# Tuning a nanobody against 7,8-dihydroneopterin aldolase

The target is 7,8-dihydroneopterin aldolase from Bacteroidales.

Target sequence: MKSYIFLDRICFFAHHGVGEQETLAGNEFTVSLRLQVNIAPAMQTDDVADTVSYADVYEAVKAEMEVPSKLLEHVGGRIVKRLFGDFPQIENIELKLSKRNPPMGADIEAAGIEICISREATAIAT

Starting nanobody, numbered sequentially rather than by an antibody scheme: QVQLVESGGGLVQAEGSLRLSCLVSGDLLSTYTTGWYRQAPGKQREFVARIFPTGNTQYADSVRGRFTISKDNSKKTLYLQMGSLQPEDTAVYYCRLNAYGGYWGQGTQVTVSS

A model of the two together, with the target as the first chain:
């Protein structure tokens, strides 16, 4: 069995960006996560200790989003490292991080990054 | 810059109790997951307990019901209350901060005599 825990389109107002005016003013960002976690133990025990709590994941992401970075790649890297470190049960992370209405002269709704990474491929854990 | 200072280890008789403390620098205790690990002579370091910023806790099966992890953010201190101690609990206990790839304290020795 493969199983996943997800948080869909978590909205943040944050100060990531390269430009001084952009970082001072802030912008809207969204974070979506799909976490590969074996939930079979919790299916039997009904115990949050046997799975990954959505509330714990949210607080970890929030803490990283509150620290500004210039690049979304840097922010995404911090989130991935934090989640693998906090939650040993996570085997794989799919992260989408986007900035709404980027100040770039193009008519686009958002721009961002996607990361798909396994714990084993990065040796980030522990 | 990041500092973790364990204290409270010592020699205790079987069935006794002991409380470990870990002083955590800065506001890191409120922001990051922290926990306790232990290493007995000749064995690999093993997980004991962790506490999340939300206050949720997790325990190794071998200590569930006997040990309690807690924290006091205002005192910047992580605790491990150990009860019903057995000789198998003898180890060096390490505080861990799950920030920046992980930081470890120096460890504090706990010895449980029969």
């Amino acid at each position: 069995m493969k199983s996943y825990i997800f948080l869909d389109r978590i909205c943040f107002f944050a100060h990531h960006g390269v430009g001084e005016q952009e970082t001072l003013a802030g912008n809207e960002f969204t974070v979506s996560l799909r976490l590969q976690v074996n939930i079979a133990p919790a299916m039997q025990t009904d115990d949050v200790a046997d799975t990954v709590s959505y509330a714990d994941v949210y607080e970890a992401v929030k803490a990283e989003m509150e620290v500004p970075s210039k690049l979304l790649e840097h922010v995404g890297g911090r989130i991935v490292k934090r989640l693998f470190g906090d939650f040993p049960q996570i085997e794989n992370i799919e992260l989408k991080l986007s900035k709404r209405n980027p100040p770039m002269g193009a008519d686009i709704e958002a721009a961002g990054i996607e990361i798909c990474i396994s714990r084993e491929a990065t040796a980030i854990a522990t | 810059q990041v500092q973790l200072v364990e204290s409270g280890g010592g020699l205790v008789q079987a069935e006794g109790s002991l409380r470990l403390s870990c002083l955590v620098s800065g506001d890191l205790l409120s922001t990051y997951t922290t926990g306790w690990y232990r290493q007995a002579p000749g064995k690999q370091r093993e997980f004991v307990a962790r506490i999340f910023p939300t206050g949720n806790t997790q325990y190794a099966d071998s200590v569930r019901g006997r040990f309690t992890i807690s924290k006091d953010n205002s005192k910047k201190t992580l605790y491990l209350q150990m009860g019903s101690l057995q000789p198998e609990d003898t180890a060096v206990y390490y505080c861990r901060l799950n920030a920046y790839g992980g930081y470890w304290g120096q460890g504090t020795q706990v010895t449980v005599s029969s």

All structures and outcomes here are computed, not measured, and real binding may differ.

## Round 1

What verdict describes the predicted binding consequence of G101D? Improvement.

G101, in the nanobody's CDR3 loop, only grazes the target's K81. Aspartate supplies a negatively charged side chain that forms a salt bridge with this lysine, which probably explains the gain. The variant becomes the incumbent, the design on which further mutations are made.

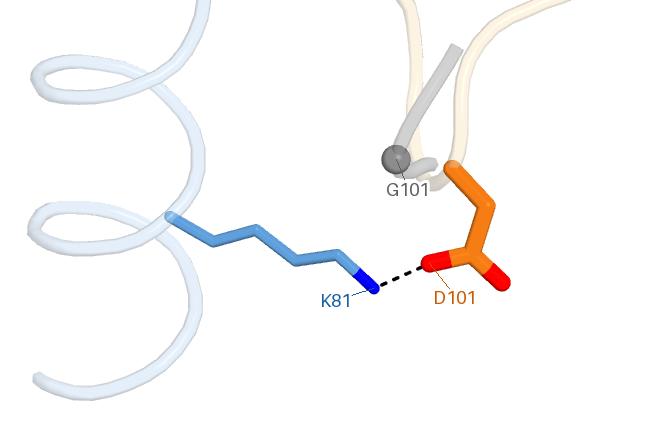
G101D beside target K81, with the old residue in gray, the new one in orange and the target in blue. These views use one predicted model apiece and draw its polar contacts as dashes; some don't hold up in repeat predictions, and the text doesn't count them.

## Round 2

Is the T33Q, F52Y, A99Y variant a weaker or stronger partner for the target? Stronger, by prediction.

In CDR1, T33 hydrogen bonds to target D86, and Q33 bonds to that residue's backbone while still resting against it. In CDR2, Y52 keeps phenylalanine's packing against target D56, D86 and F87 and adds a hydrogen bond to the D86 backbone. CDR3 position 99 makes no lasting contact either way. The added bond is a plausible cause, but no mutation can be credited alone. All three carry forward.

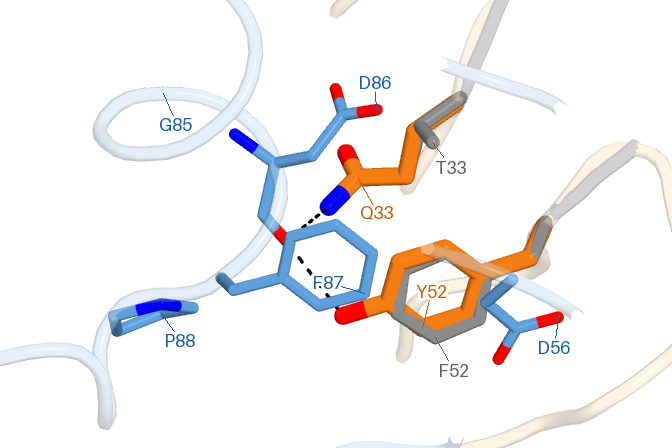
F52Y and T33Q with target D56, G85, D86, F87 and P88.

## Round 3

Is binding enhanced by Q33L with R50L? No, predicted binding is greatly diminished.

Leucine's side chain cannot make Q33's hydrogen bond to target D86, and it is shorter than CDR2's R50, which leans on target P88. The variant cannot be placed reliably on the target, and either loss could be responsible. The incumbent stays.

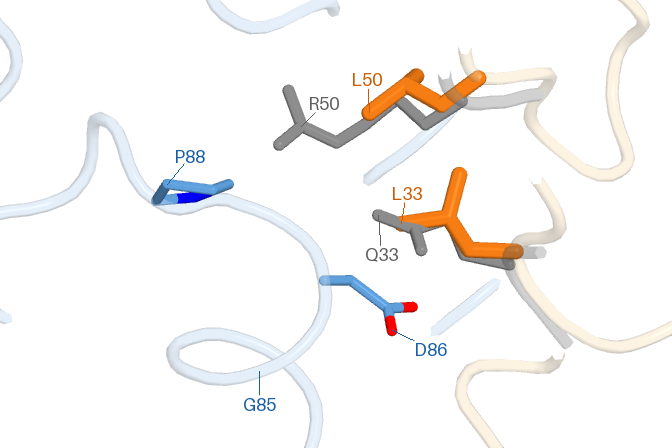
Q33L and R50L near target G85, D86 and P88.

## Round 4

What is Y32R expected to bring for binding? Decline, and a steep one.

The incumbent's Y32, in CDR1, lies against target R82, and aromatic rings make good partners for arginine. The mutation puts a positive charge there instead. Repulsion and lost packing may explain why no convincing complex emerges, and Y32 is kept.

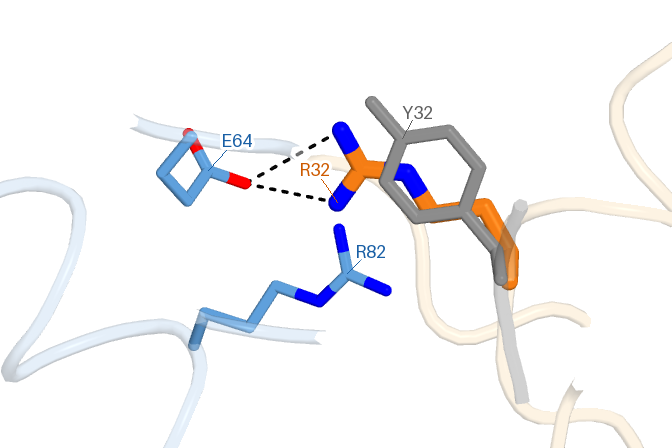
Y32R with target E64 and R82.

## Round 5

Does N56K make a weaker or stronger partner? Far weaker, the prediction suggests.

The nanobody's N56, in CDR2, touches and hydrogen bonds to the target's D56, which happens to share its number. Lysine might seem a natural match for aspartate, yet the binding arrangement becomes uncertain. Perhaps asparagine's short reach and bonding geometry matter more than opposite charge. The mutation is dropped.

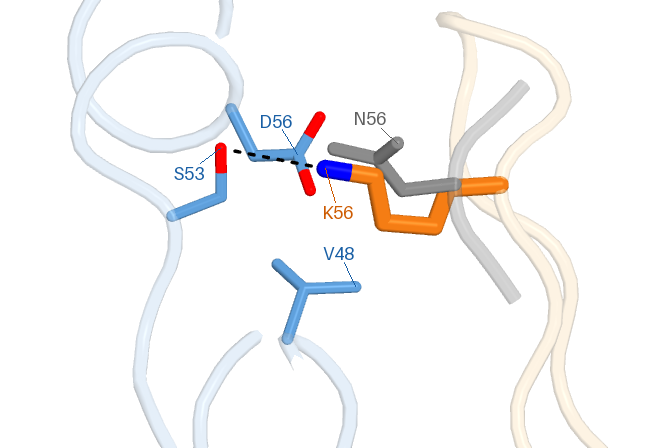
Nanobody N56K near target V48, S53 and D56.

## Round 6

Does Y100G enhance binding? No, modelled binding is diminished.

Y100, in CDR3, only brushes target K81, and glycine does the same, so the contacts do not explain the decline. Glycine may make the loop more flexible and harder to hold in place. The incumbent is unchanged.

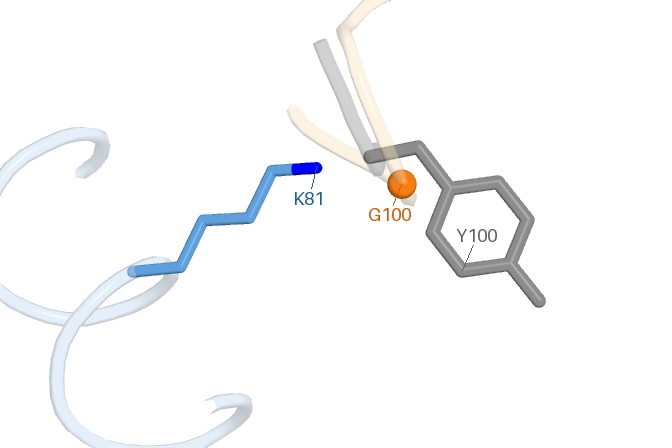
Y100G beside target K81.

## Round 7

Which word sums up the computed effect of Y52D on binding? Decline, by a wide margin.

Y52 spans target D56, D86 and F87 and bonds to the D86 backbone. Aspartate removes the ring and brings negative charge toward two acidic residues. Both changes probably hurt, although there is no dependable structure of the variant complex to check. Tyrosine stays.

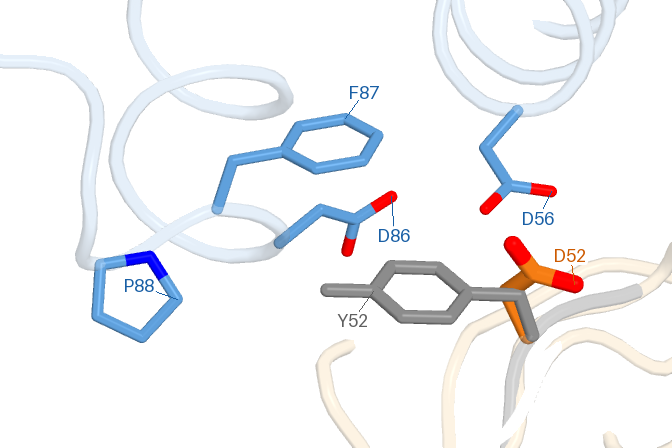
Y52D overlaid on the incumbent's pose, with target D56, D86, F87 and P88.

## Round 8

Is the nanobody a weaker or stronger partner with T31V and D101W? Much weaker, as modelled.

CDR1 position 31 bonds to target R82 through its own backbone, and valine preserves that link. W101 rests against target K81 but gives up the salt bridge. Losing the charge pair is the visible suspect, though valine may also contribute. Neither mutation is retained.

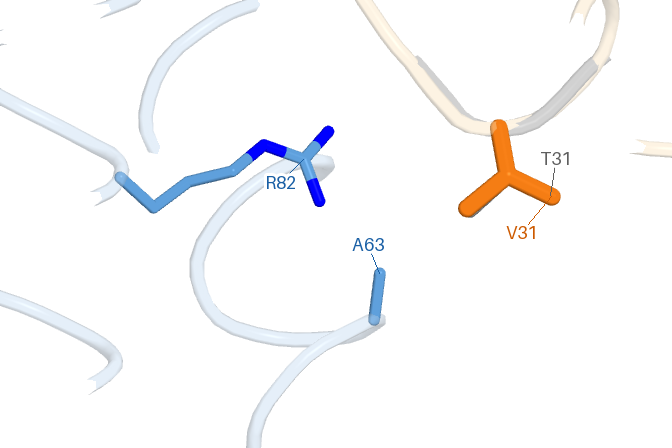
T31V near target A63 and R82.

## Round 9

Is binding enhanced by Q33S together with Y100D? Yes, it is predicted to be enhanced.

S33 hydrogen bonds to target D86, replacing glutamine's backbone bond and packing there. D100 turns a glancing contact with target K81 into a salt bridge, so two neighboring aspartates now engage that lysine. Elsewhere, nanobody Q58 loses its contact with target A49. The new charge pair may outweigh the lost packing, but the two mutations' effects cannot be separated. Both join the incumbent.

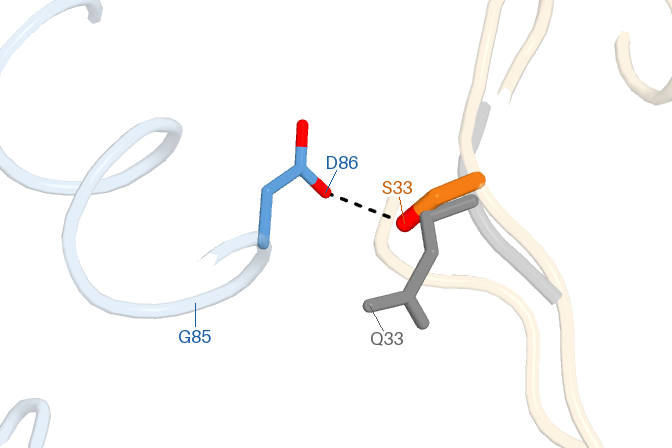
Q33S with target G85 and D86.

## Round 10

What verdict captures the expected binding consequence of Y32F, R50F and D100E? Decline, a large one.

Y32F keeps a ring for target R82 but loses the hydroxyl, while D100E keeps the charge for target K81 on a longer arm. R50F is the most drastic, replacing the flexible, charged side chain against target P88 with a rigid ring. With no trustworthy pose, the cause remains open, and the incumbent stands.

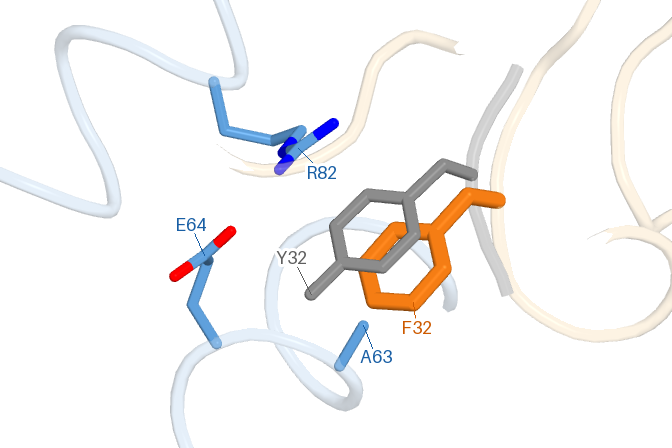
Y32F with target A63, E64 and R82.

## Round 11

Do T31R, Y32I and D100K yield a weaker or stronger partner? A far weaker one is predicted.

T31R adds positive charge near target R82, Y32I removes the ring that lies against it, and D100K reverses the charge paired with target K81. The nanobody finds no clear placement, plausibly because this basic patch repels it. All three are discarded.

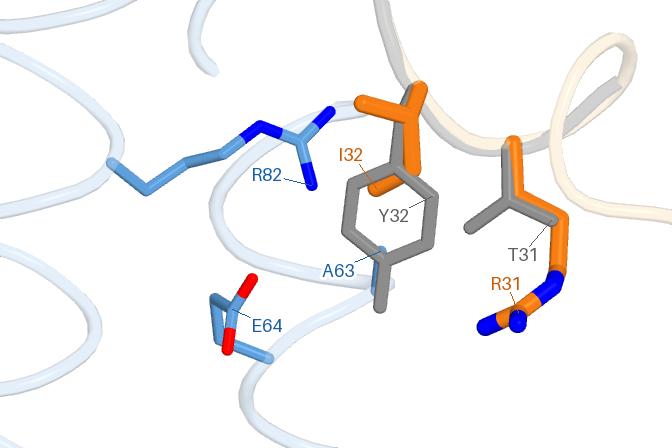
T31R and Y32I superimposed on the incumbent's pose, near target A63, E64 and R82.

## Round 12

Do S33T, R50P and T54N enhance binding? No, computed binding is sharply diminished.

In the incumbent, S33 bonds to target D86, while CDR2's T54 bonds to target D56 and nestles against it and target E59. Threonine at 33 made the D86 bond in the starting design, so it seems the least likely culprit. Proline could distort the backbone and lose the contact with target P88, and asparagine may fit poorly at 54. The modelled complex is too uncertain to decide, and nothing carries forward.

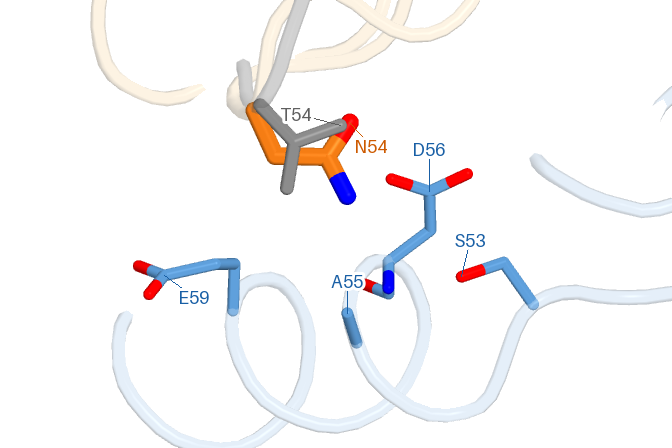
T54N mapped onto the incumbent's pose, with target S53, A55, D56 and E59.

## Round 13

What follows for predicted binding from R50G and Y52T? Decline, and it is severe.

Glycine deletes the side chain that meets target P88, and threonine is too small to cover target D56, D86 and F87 as tyrosine does. Stripping this much surface from CDR2 probably explains the lack of a well-defined complex. The incumbent remains.

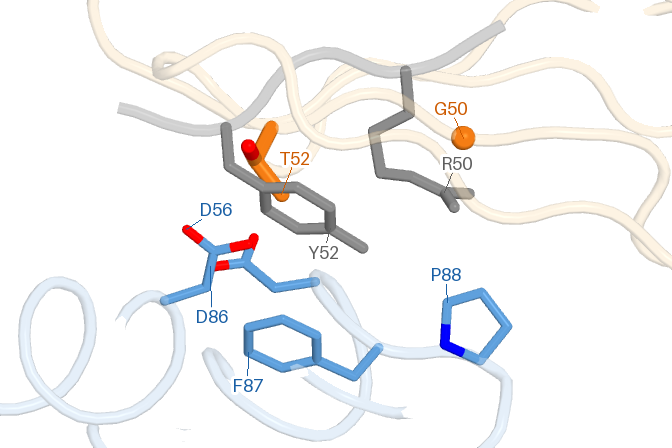
Y52T and R50G with target D56, D86, F87 and P88.

## Round 14

Is the T31W, Y32H, N56S variant a weaker or stronger partner? Much weaker, according to the prediction.

Near target R82, tryptophan adds bulk and histidine offers a smaller, more polar ring than tyrosine. Serine may be too short to reproduce asparagine's bond to target D56. No reliable pose distinguishes these possibilities, and the variant is set aside.

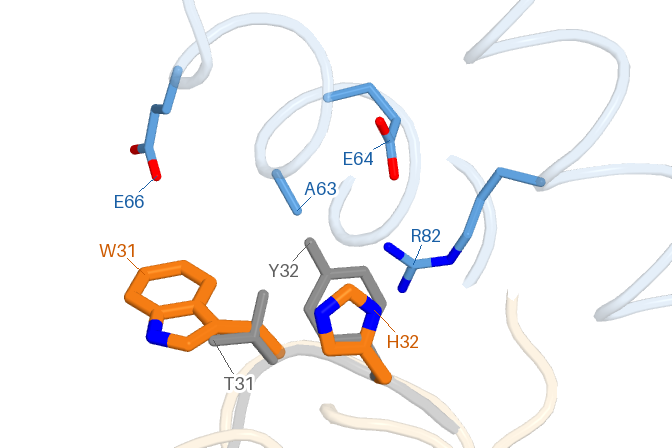
Y32H and T31W overlaid on the incumbent's pose, near target A63, E64, E66 and R82.

## Round 15

Is binding enhanced by R50V, P53Q and N98K? No, it is expected to fall steeply.

N98, in CDR3, hydrogen bonds to target D86 and the backbone of target R82 while sitting against target G85. A long lysine is unlikely to reproduce that network. Valine also shortens the reach toward target P88, and losing P53, which only skims R82, may loosen CDR2. The variant's placement is unresolved, so blame cannot be assigned, and the incumbent holds.

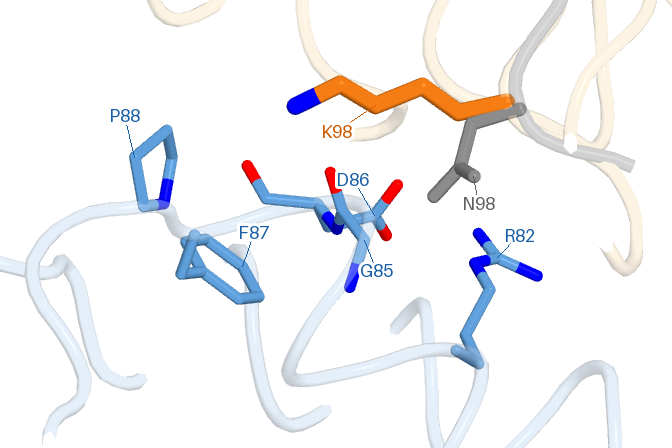
N98K placed on the incumbent's pose, with target R82, G85, D86, F87 and P88.

## Round 16

What word best describes the modelled binding consequence of T31D? Decline, and a major one.

The backbone hydrogen bond to target R82 survives, so the contacts leave this result unexplained. One possibility is that a charged group is costly to shield from water here, since it gains no salt bridge in return. T31 is kept.

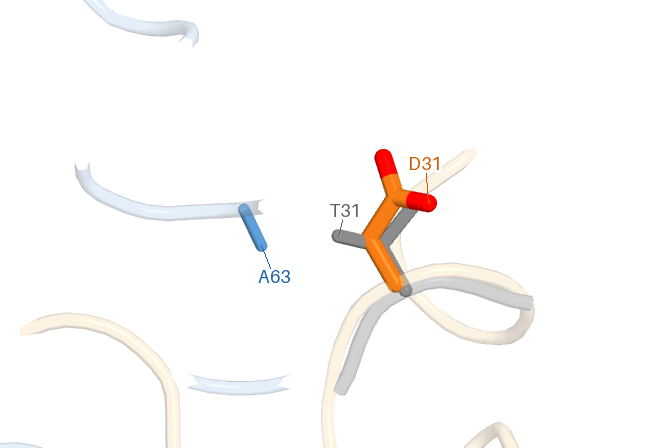
T31D beside target A63.

## Round 17

Do T54Y and D100G make the nanobody a weaker or stronger partner? Far weaker, as computed.

Tyrosine may crowd the spot where the small T54 meets target D56 and E59, and glycine cannot form D100's salt bridge with target K81. Either could account for the absence of a credible pose. Neither is adopted.

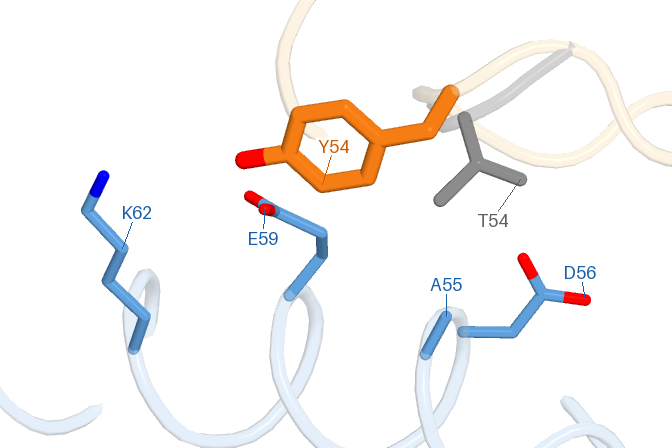
T54Y superimposed on the incumbent's pose, with target A55, D56, E59 and K62.

## Round 18

Does pairing Y52N with D101E enhance binding? No, predicted binding is heavily reduced.

Asparagine can hydrogen bond but lacks the broad ring that covers target D56, D86 and F87. Glutamate keeps the charge for target K81 while changing its reach. The complex is poorly defined, as in the other variants lacking a ring at 52, which casts suspicion on Y52N without clearing D101E. The incumbent stays.

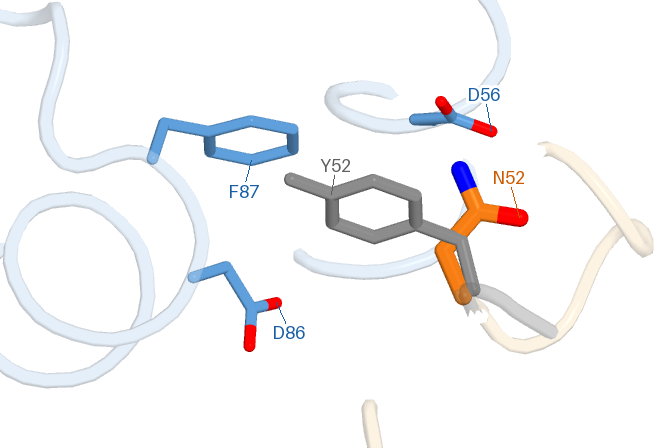
Y52N mapped onto the incumbent's pose, with target D56, D86 and F87.

## Round 19

What is the predicted binding consequence of T31D, Y32F and N56D? Decline, again large.

T31D was already damaging alone, and Y32F removes a hydroxyl from the ring beside target R82. N56D turns a hydrogen bond partner of target D56 into a like charge that probably repels it. No dependable arrangement emerges, and the mutations are dropped.

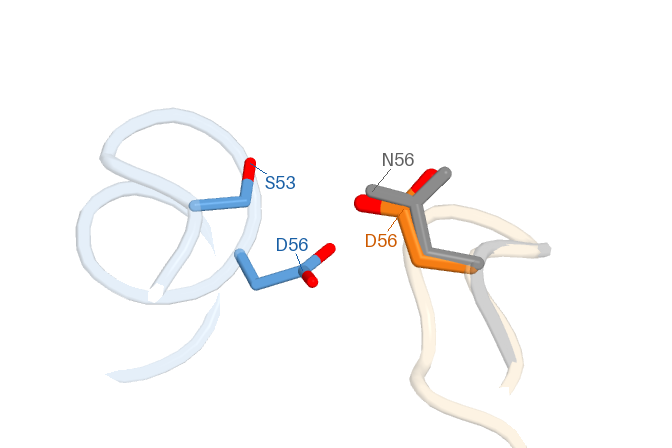
Nanobody N56D overlaid on the incumbent's pose, near target S53 and D56.

## The final design and what the target wants

The best design is the incumbent from round 9, carrying T33S, F52Y, A99Y, Y100D and G101D relative to the start. It is predicted to bind far better than the starting nanobody, with moderate confidence in the modelled interface.

Final sequence: QVQLVESGGGLVQAEGSLRLSCLVSGDLLSTYSTGWYRQAPGKQREFVARIYPTGNTQYADSVRGRFTISKDNSKKTLYLQMGSLQPEDTAVYYCRLNYDDGYWGQGTQVTVSS

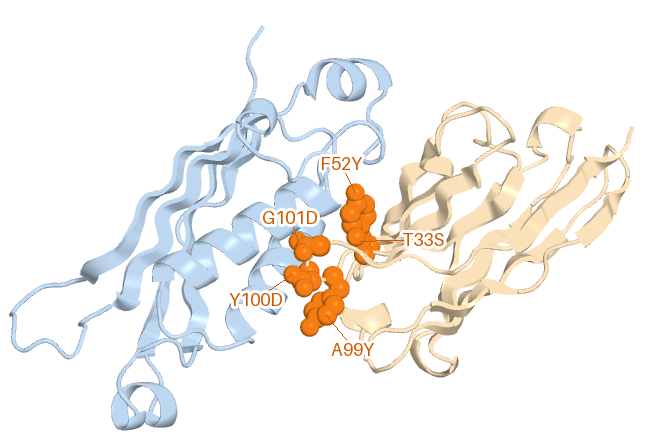
The final complex, with the target in pale blue, the nanobody in pale orange and side chains that differ from the start as orange spheres.

The predictions favor aspartates at nanobody positions 100 and 101, both paired with target K81. They favor tyrosine at 32 against target R82, and at 52 across target D56, D86 and F87. Compact polar side chains supply hydrogen bonds: S33 and N98 to target D86, and T54 and N56 to target D56. Threonine is the preferred residue among those tried at 31, even though its bond to target R82 uses the backbone. R50, against target P88, also looks worth keeping, although it was only ever changed alongside other positions.

The predictions disfavor positive charge at 32 or 56, aspartate at 31, glycine at 100 and loss of the ring at 52. Combined mutations also caution, less firmly, against bulk at 54, lysine at 98 or 100 and aspartate at 56. An opposite charge nearby is not enough to justify a mutation: added charge appears to help where it turns a marginal contact into a salt bridge and leaves the central aromatic and hydrogen-bonding contacts in place.